Student: The target is a bacterial DUF1330 domain-containing protein, and the binder is a 92-residue minibinder.

Target sequence: MPAYWMARARINDPVEYKKYTDLVPDIIADHGGKVLARGGDYEIMEGPDHFHRFVVIEFPTLEAGVNCFKSDEYQKAAAHRRANGAGEVQTVVVESGDATV

Starting design: GIGHLSFDEAEVRRVYREAVAEAKASAKREGISEKSPDFRMDYFARFHDWAEAEARRQGATEADLAELRQVLIEMFERGDFNVLLNFVRRLQ

Predicted structure:
């Protein structure tokens, strides 16, 4: 079943953050990810007005998305956005479908 | 301190406008919204590269560059070029 990597971010240091964003597209593609939303318009309908970057990526499975995040290549790239608090990020990988039925 | 650096305001405005124009061209090719932080990161990176090189040409130390970077980060955060212009004017 497909899974969705969903992230929200605040960029505090755009120089370091861009080093991360420059590397990530190839890493996502190498793990079978398909970017569904990145860099488009958004509206915050409720909740904090703190985050300003939103990403949705479809992976072929939950395991694929989790393995991408845990991979050495992704973690090395993510070091740029973690350095000196350059980015404040929440990332979740969630399986598709409605498990409430 | 960075008090020995001199930035020409007209040149600063010109370079900023060029960085924005180039980022707009890139955003059109890649489908990036101009409202996205990805767009702002692009023109910010282009402008930061110029400002750092110019400061180094004038003999900026690494401490000077760190101070300049904090001003540029505030400009990025507010989305307001006037943050930088006010800083440049105070160096006069």

How does the starting design sit on the target?

Tutor: The structures and the effects of mutations are all computed predictions, not measurements. The binder uses a loop and its second and third helices. In the loop, S33 hydrogen bonds to target D41 and, backbone to backbone, to G39. On helix 2, P37 rests against target I11, H52 and R53, while D38 forms a salt bridge with R53. Binder M41, F44, A45 and H48 lie along the target helix that includes P14, V15, Y17 and K18. From helix 3, R69 pairs with target D13 and E16, I73 touches D13, and F76 covers I11 and P14.

Student: What does the first step, R69->Q, do to the binder?

Tutor: Predicted affinity decreases. The arginine leans on target V15 and forms salt bridges with D13 and E16, whereas the glutamine variant has no reliable pose. Losing the charge may be costly in this sequence context. The start remains the working design.

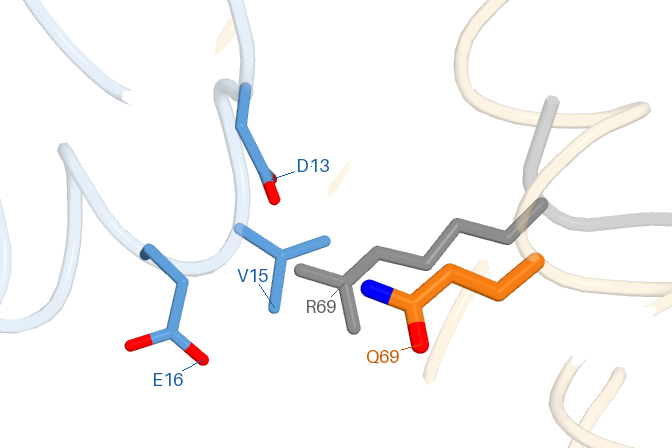
R69->Q beside target D13, V15 and E16, with the old side chain gray, the new one orange and target residues blue. Only one of the repeated predictions is pictured each time, with dashes for its possible hydrogen bonds; the description keeps to bonds found in a majority of the models.

Student: What about M41->I on helix 2?

Tutor: It is predicted to impair binding. Methionine reaches among target I11, P14, Y17 and K18, and with isoleucine the binder cannot be placed with confidence. A shorter, branched side chain probably fits this patch less well than a long, flexible one.

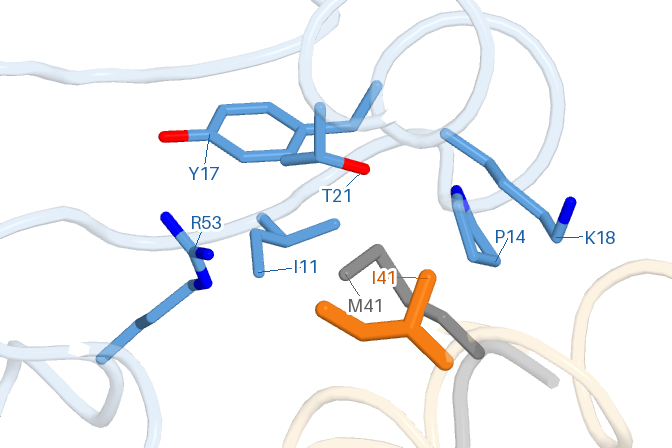
M41->I with target I11, P14, Y17, K18, T21 and R53.

Student: And A45->V, one turn along?

Tutor: That is predicted to be beneficial, and it enters the working design. Alanine touches only target K18, while valine reaches V15 too, likely filling a little nonpolar space between the helices. Binder K35 also comes against target D41.

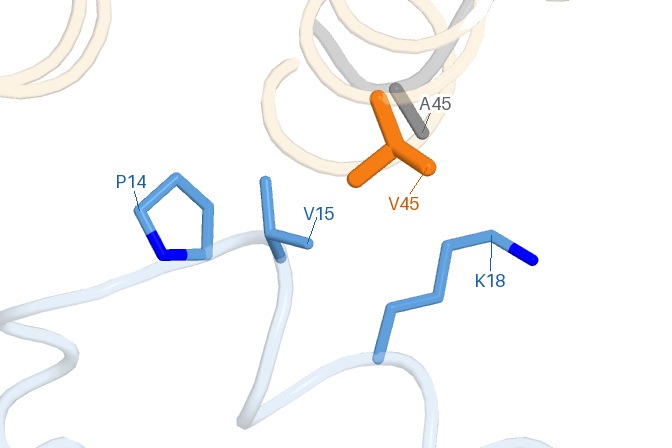
A45->V with target P14, V15 and K18.

Student: How does D42->Y fare?

Tutor: It is expected to reduce affinity, so D42 stays. This helix 2 aspartate only grazes target K18, yet the tyrosine variant has no dependable pose. The ring may be too bulky, or the negative charge may be useful near the lysine.

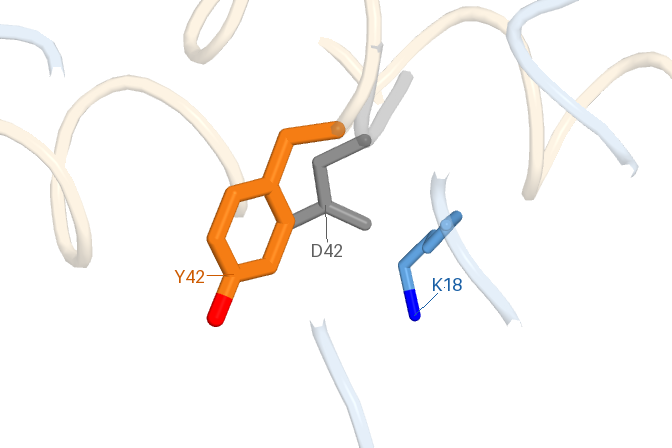
D42->Y beside target K18.

Student: What happens with V45->Y?

Tutor: Predicted affinity decreases sharply. Valine fits against target V15 and K18, but with tyrosine the binder's placement becomes uncertain. Taken with the alanine result, this suggests room for a modest nonpolar side chain and too little for a large ring.

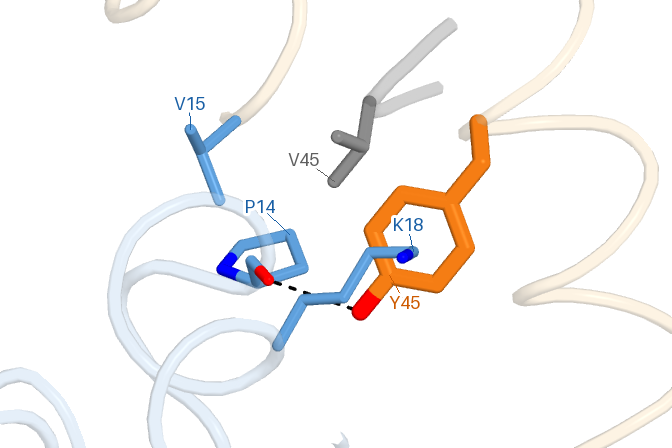
V45->Y with target P14, V15 and K18.

Student: Suppose D38->E and R69->L come together?

Tutor: The pair is predicted to be deleterious, and no trustworthy pose emerges. Glutamate lengthens the acid that meets target R53, while leucine removes the charge facing target D13 and E16. Either could disturb the salt bridges, and this step cannot separate their effects.

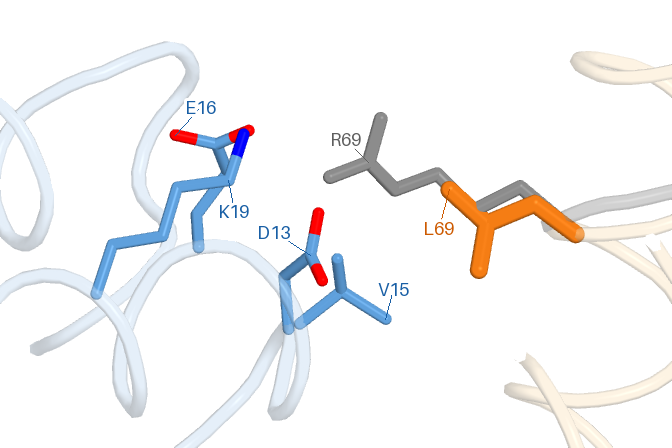
R69->L with target D13, V15, E16 and K19.

Student: What does I73->Q do on helix 3?

Tutor: It is predicted to be neutral. Isoleucine touches target D13; glutamine does too, and also lies against N12 and hydrogen bonds to its backbone. Meanwhile, binder R69 loses target V15 and E16, and binder K35 loses target D41. The gains and losses may cancel, and the working design keeps I73.

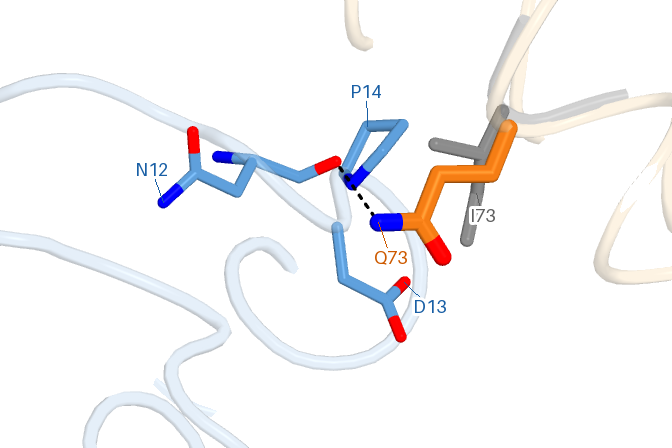
I73->Q with target N12, D13 and P14.

Student: Back at binder position 42, what about D42->L?

Tutor: Predicted affinity decreases. Leucine skims target K18 just as aspartate does, while binder P37 gains contact with target I11 and K35 loses its contact with target D41. Since leucine and tyrosine both fall short, a reasonable inference is that a negative charge near K18 helps.

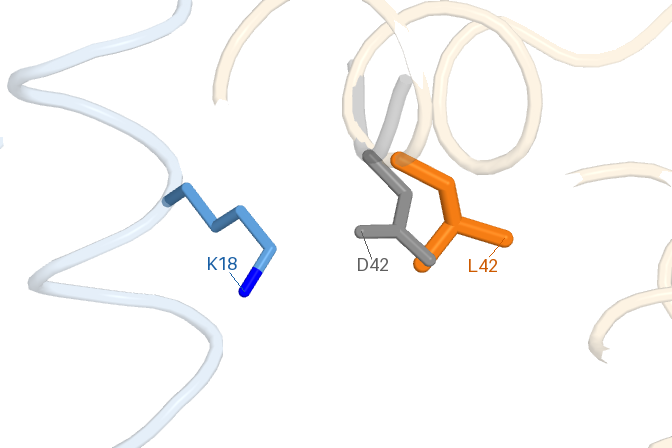
D42->L beside target K18.

Student: And L72->F on helix 3?

Tutor: This mutation is expected to enhance affinity greatly, and it joins V45 in the working design. Neither leucine nor phenylalanine keeps a consistent contact with the target, so the contacts don't explain the gain. Better packing within the binder is one possibility.

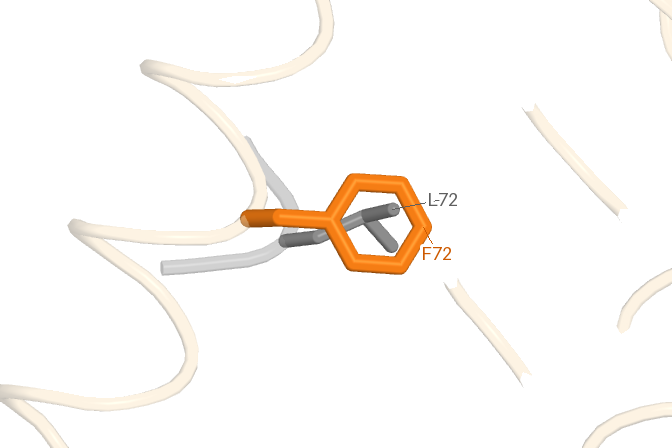
L72->F, with no target residue close enough to be drawn.

Student: What comes of combining F44->V with R69->Q?

Tutor: Predicted affinity increases greatly, and both are carried forward. On helix 2, F44 rests on target P14, which valine hardly reaches. Q69 replaces the salt bridges with a hydrogen bond to target D13, stays against V15, and removes a positive charge close to target K19. In the binder's loop, I32 and S33 gain contacts with target G39 and G40, including the S33 backbone hydrogen bond, which the preceding working design lacks. In exchange, binder K35, S36 and V45 each give up an interaction.

R69->Q alone is predicted to be deleterious in the starting design, so context seems to matter. The smaller side chains may let the binder settle differently, but neither mutation can take the credit alone.

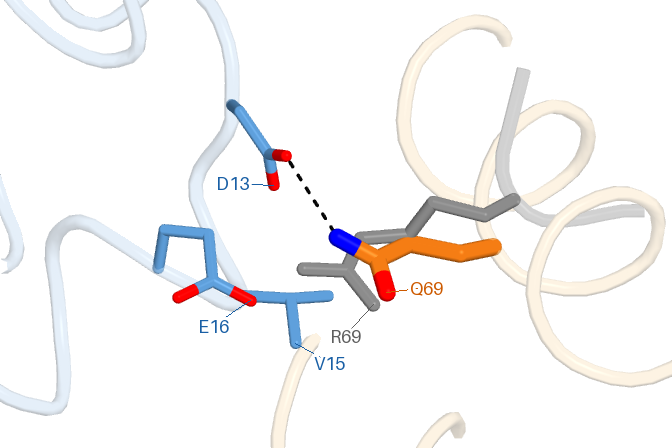
R69->Q with target D13, V15 and E16.

Student: How does D38->Q compare with that working design?

Tutor: It is predicted to be highly damaging. The salt bridge to target R53 becomes a hydrogen bond, and binder I32 and S33 lose their hold on target G39 and G40. A neutral amide seems a poor substitute for a charge opposite this arginine.

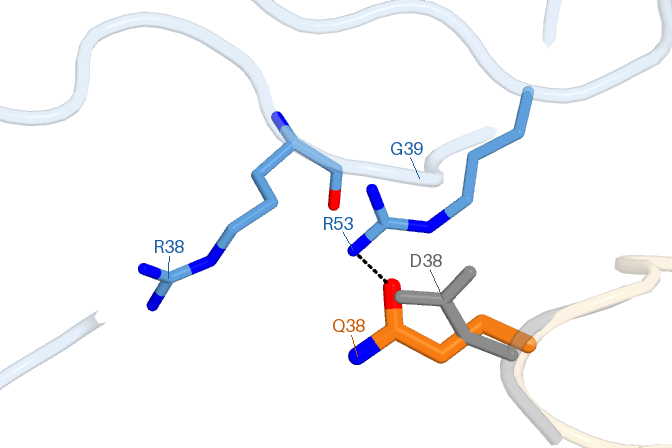
Binder D38->Q with target R38, G39 and R53.

Student: What about M41->E together with F76->G?

Tutor: They are expected to reduce affinity severely, and the variant has no reliable pose. Binder M41 spans target I11, P14, Y17, K18 and T21, and F76 shares I11 and P14. Glutamate brings a charge to a largely nonpolar patch, while glycine removes the ring and may loosen helix 3. Their shares in the loss are unresolved.

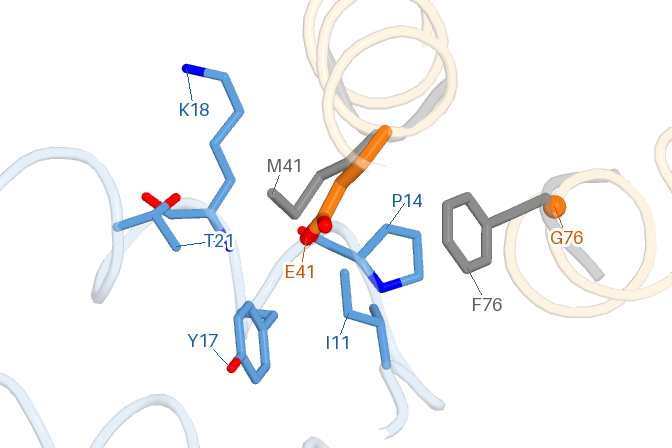
M41->E and F76->G laid onto the earlier design's pose, with target I11, P14, Y17, K18 and T21.

Student: And F76->L by itself?

Tutor: Predicted affinity decreases steeply. Phenylalanine covers target I11 and P14, and with leucine the binder cannot be confidently positioned. Being hydrophobic is apparently not enough here; the ring's reach and flat face probably matter.

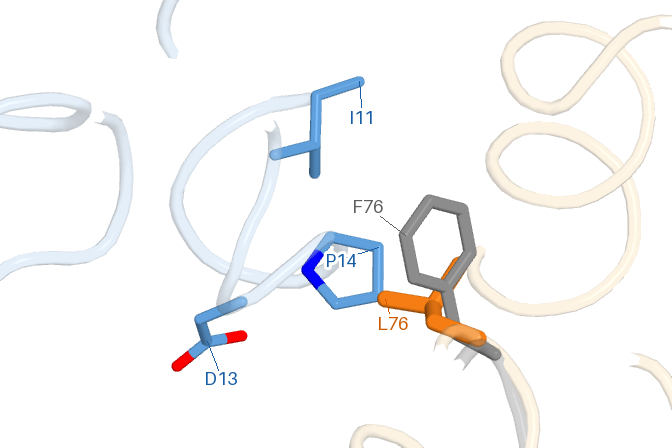
F76->L laid onto the earlier design's pose, with target I11, D13 and P14.

Student: What does S26->E do on helix 1?

Tutor: It is predicted to be tolerated, with no clear gain, so S26 stays. Neither side chain has a lasting contact with the target, which fits that result. Binder I32 slips off target G39 at no evident cost.

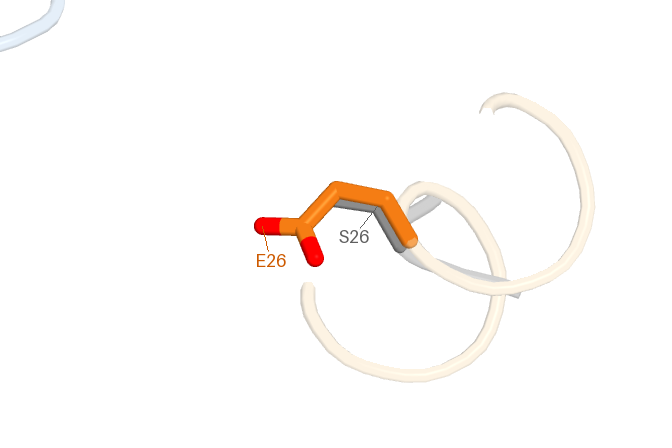
S26->E, with no target residue near enough to be shown.

Student: How about D38->S?

Tutor: That is predicted to impair binding greatly. Serine hydrogen bonds to target R53 and the backbone of G39, but the salt bridge goes, as do the contacts of binder I32 and S33 with target G39 and G40. As with glutamine, hydrogen bonding does not appear to make up for the missing charge.

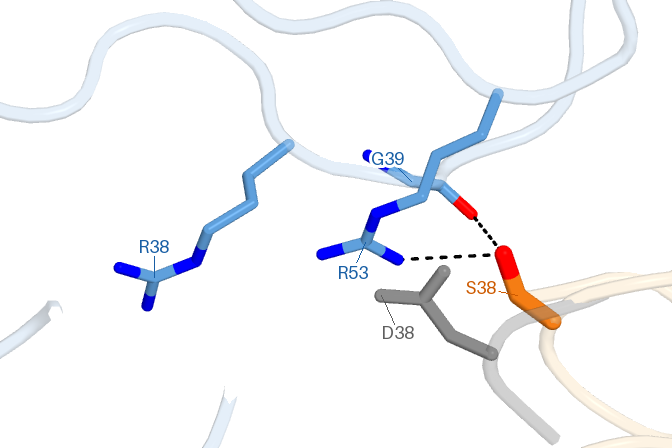
Binder D38->S with target R38, G39 and R53.

Student: And K35->R in the loop?

Tutor: Predicted affinity is essentially unchanged, and K35 is retained. Lysine only brushes target D41, whereas arginine forms a salt bridge with it. A charge pair between loops may add little if water competes for both partners.

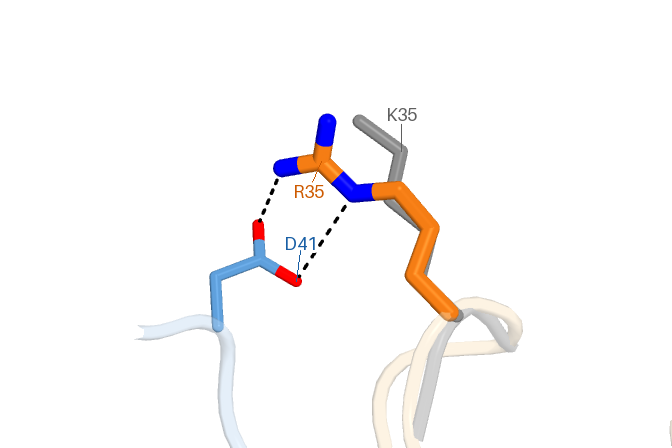
K35->R beside target D41.

Student: What happens with I73->P and F76->Y together?

Tutor: The combination is predicted to be strongly deleterious. Proline trades isoleucine's contact with target D13 for N12 and P14, and tyrosine keeps target I11 and P14 while adding H52. The binder's loop region rearranges: S36 and P37 gain contacts along target G40 to Y42, while I32 and S33 lose theirs with G39 and G40. Proline may distort helix 3, or the tyrosine hydroxyl may fit poorly, but this step isolates neither.

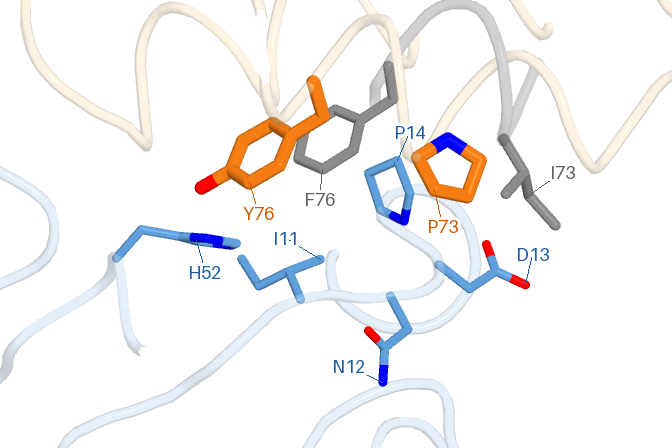
I73->P and F76->Y with target I11, N12, D13, P14 and H52.

Student: What about P37->L, at the start of helix 2?

Tutor: It is expected to reduce affinity. Proline sits against target H52 and R53, while leucine keeps only H52, and binder I32 and S33 again leave target G39 and G40. Proline's rigid ring may help set the path from loop to helix.

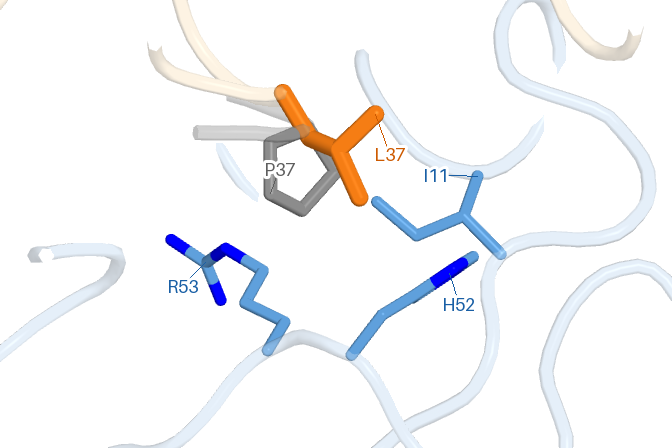
P37->L with target I11, H52 and R53.

Student: And F76->P?

Tutor: It is predicted to be very damaging. The ring's contacts with target I11 and P14 give way to a proline contact with target R10, and the pose shifts. Binder S36 and P37 take over from I32 and S33 against target G39 and G40. Losing the ring and straining the helix probably both contribute.

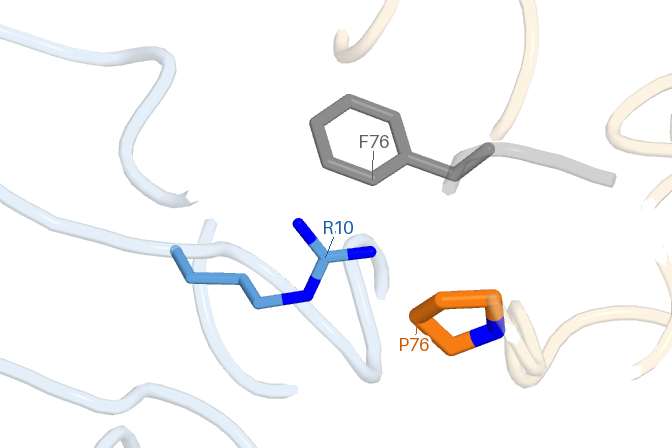
F76->P beside target R10, with the old binder laid onto the new pose.

Student: Which design ranks best overall?

Tutor: The one carrying F44->V, A45->V, R69->Q and L72->F. Its predicted affinity is far above that of the start, and its interface is modelled with confidence.

Final design: GIGHLSFDEAEVRRVYREAVAEAKASAKREGISEKSPDFRMDYVVRFHDWAEAEARRQGATEADLAELQQVFIEMFERGDFNVLLNFVRRLQ

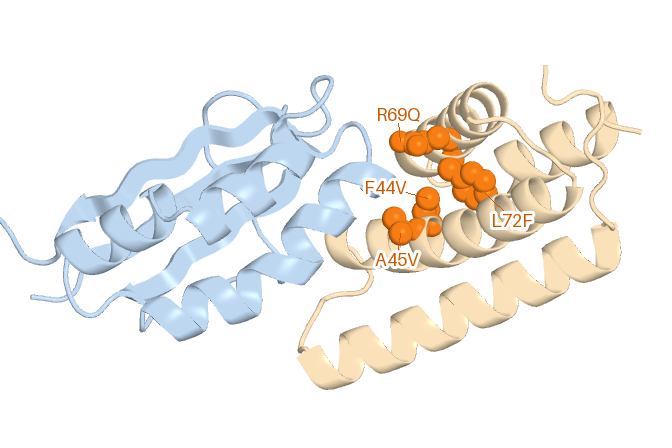
The whole final complex, with the target pale blue, the binder pale orange and the side chains that differ from the start as orange spheres.

Student: So what does this target want from a binder?

Tutor: The predictions favor nonpolar cover over target I11 and P14, supplied by a long, flexible methionine at binder position 41 and a phenylalanine at 76. They favor aspartate at 38 opposite target R53, proline at 37 beside it, and a loop whose backbone pairs with target G39. Near target K18, they prefer aspartate at binder position 42 and a modest nonpolar residue such as valine at 45. Phenylalanine at 72 is favored without steady target contact, and valine at 44 and glutamine at 69 are favored as a pair. Binder positions 26, 35 and 73 each accept the polar replacement tried.

The predictions argue against neutralizing binder D38 or D42, shortening M41, replacing P37, putting a large ring at 45, or taking the ring away from 76. Both variants with proline in helix 3 also rank poorly, and an added hydrogen bond or salt bridge does not by itself mean higher predicted affinity.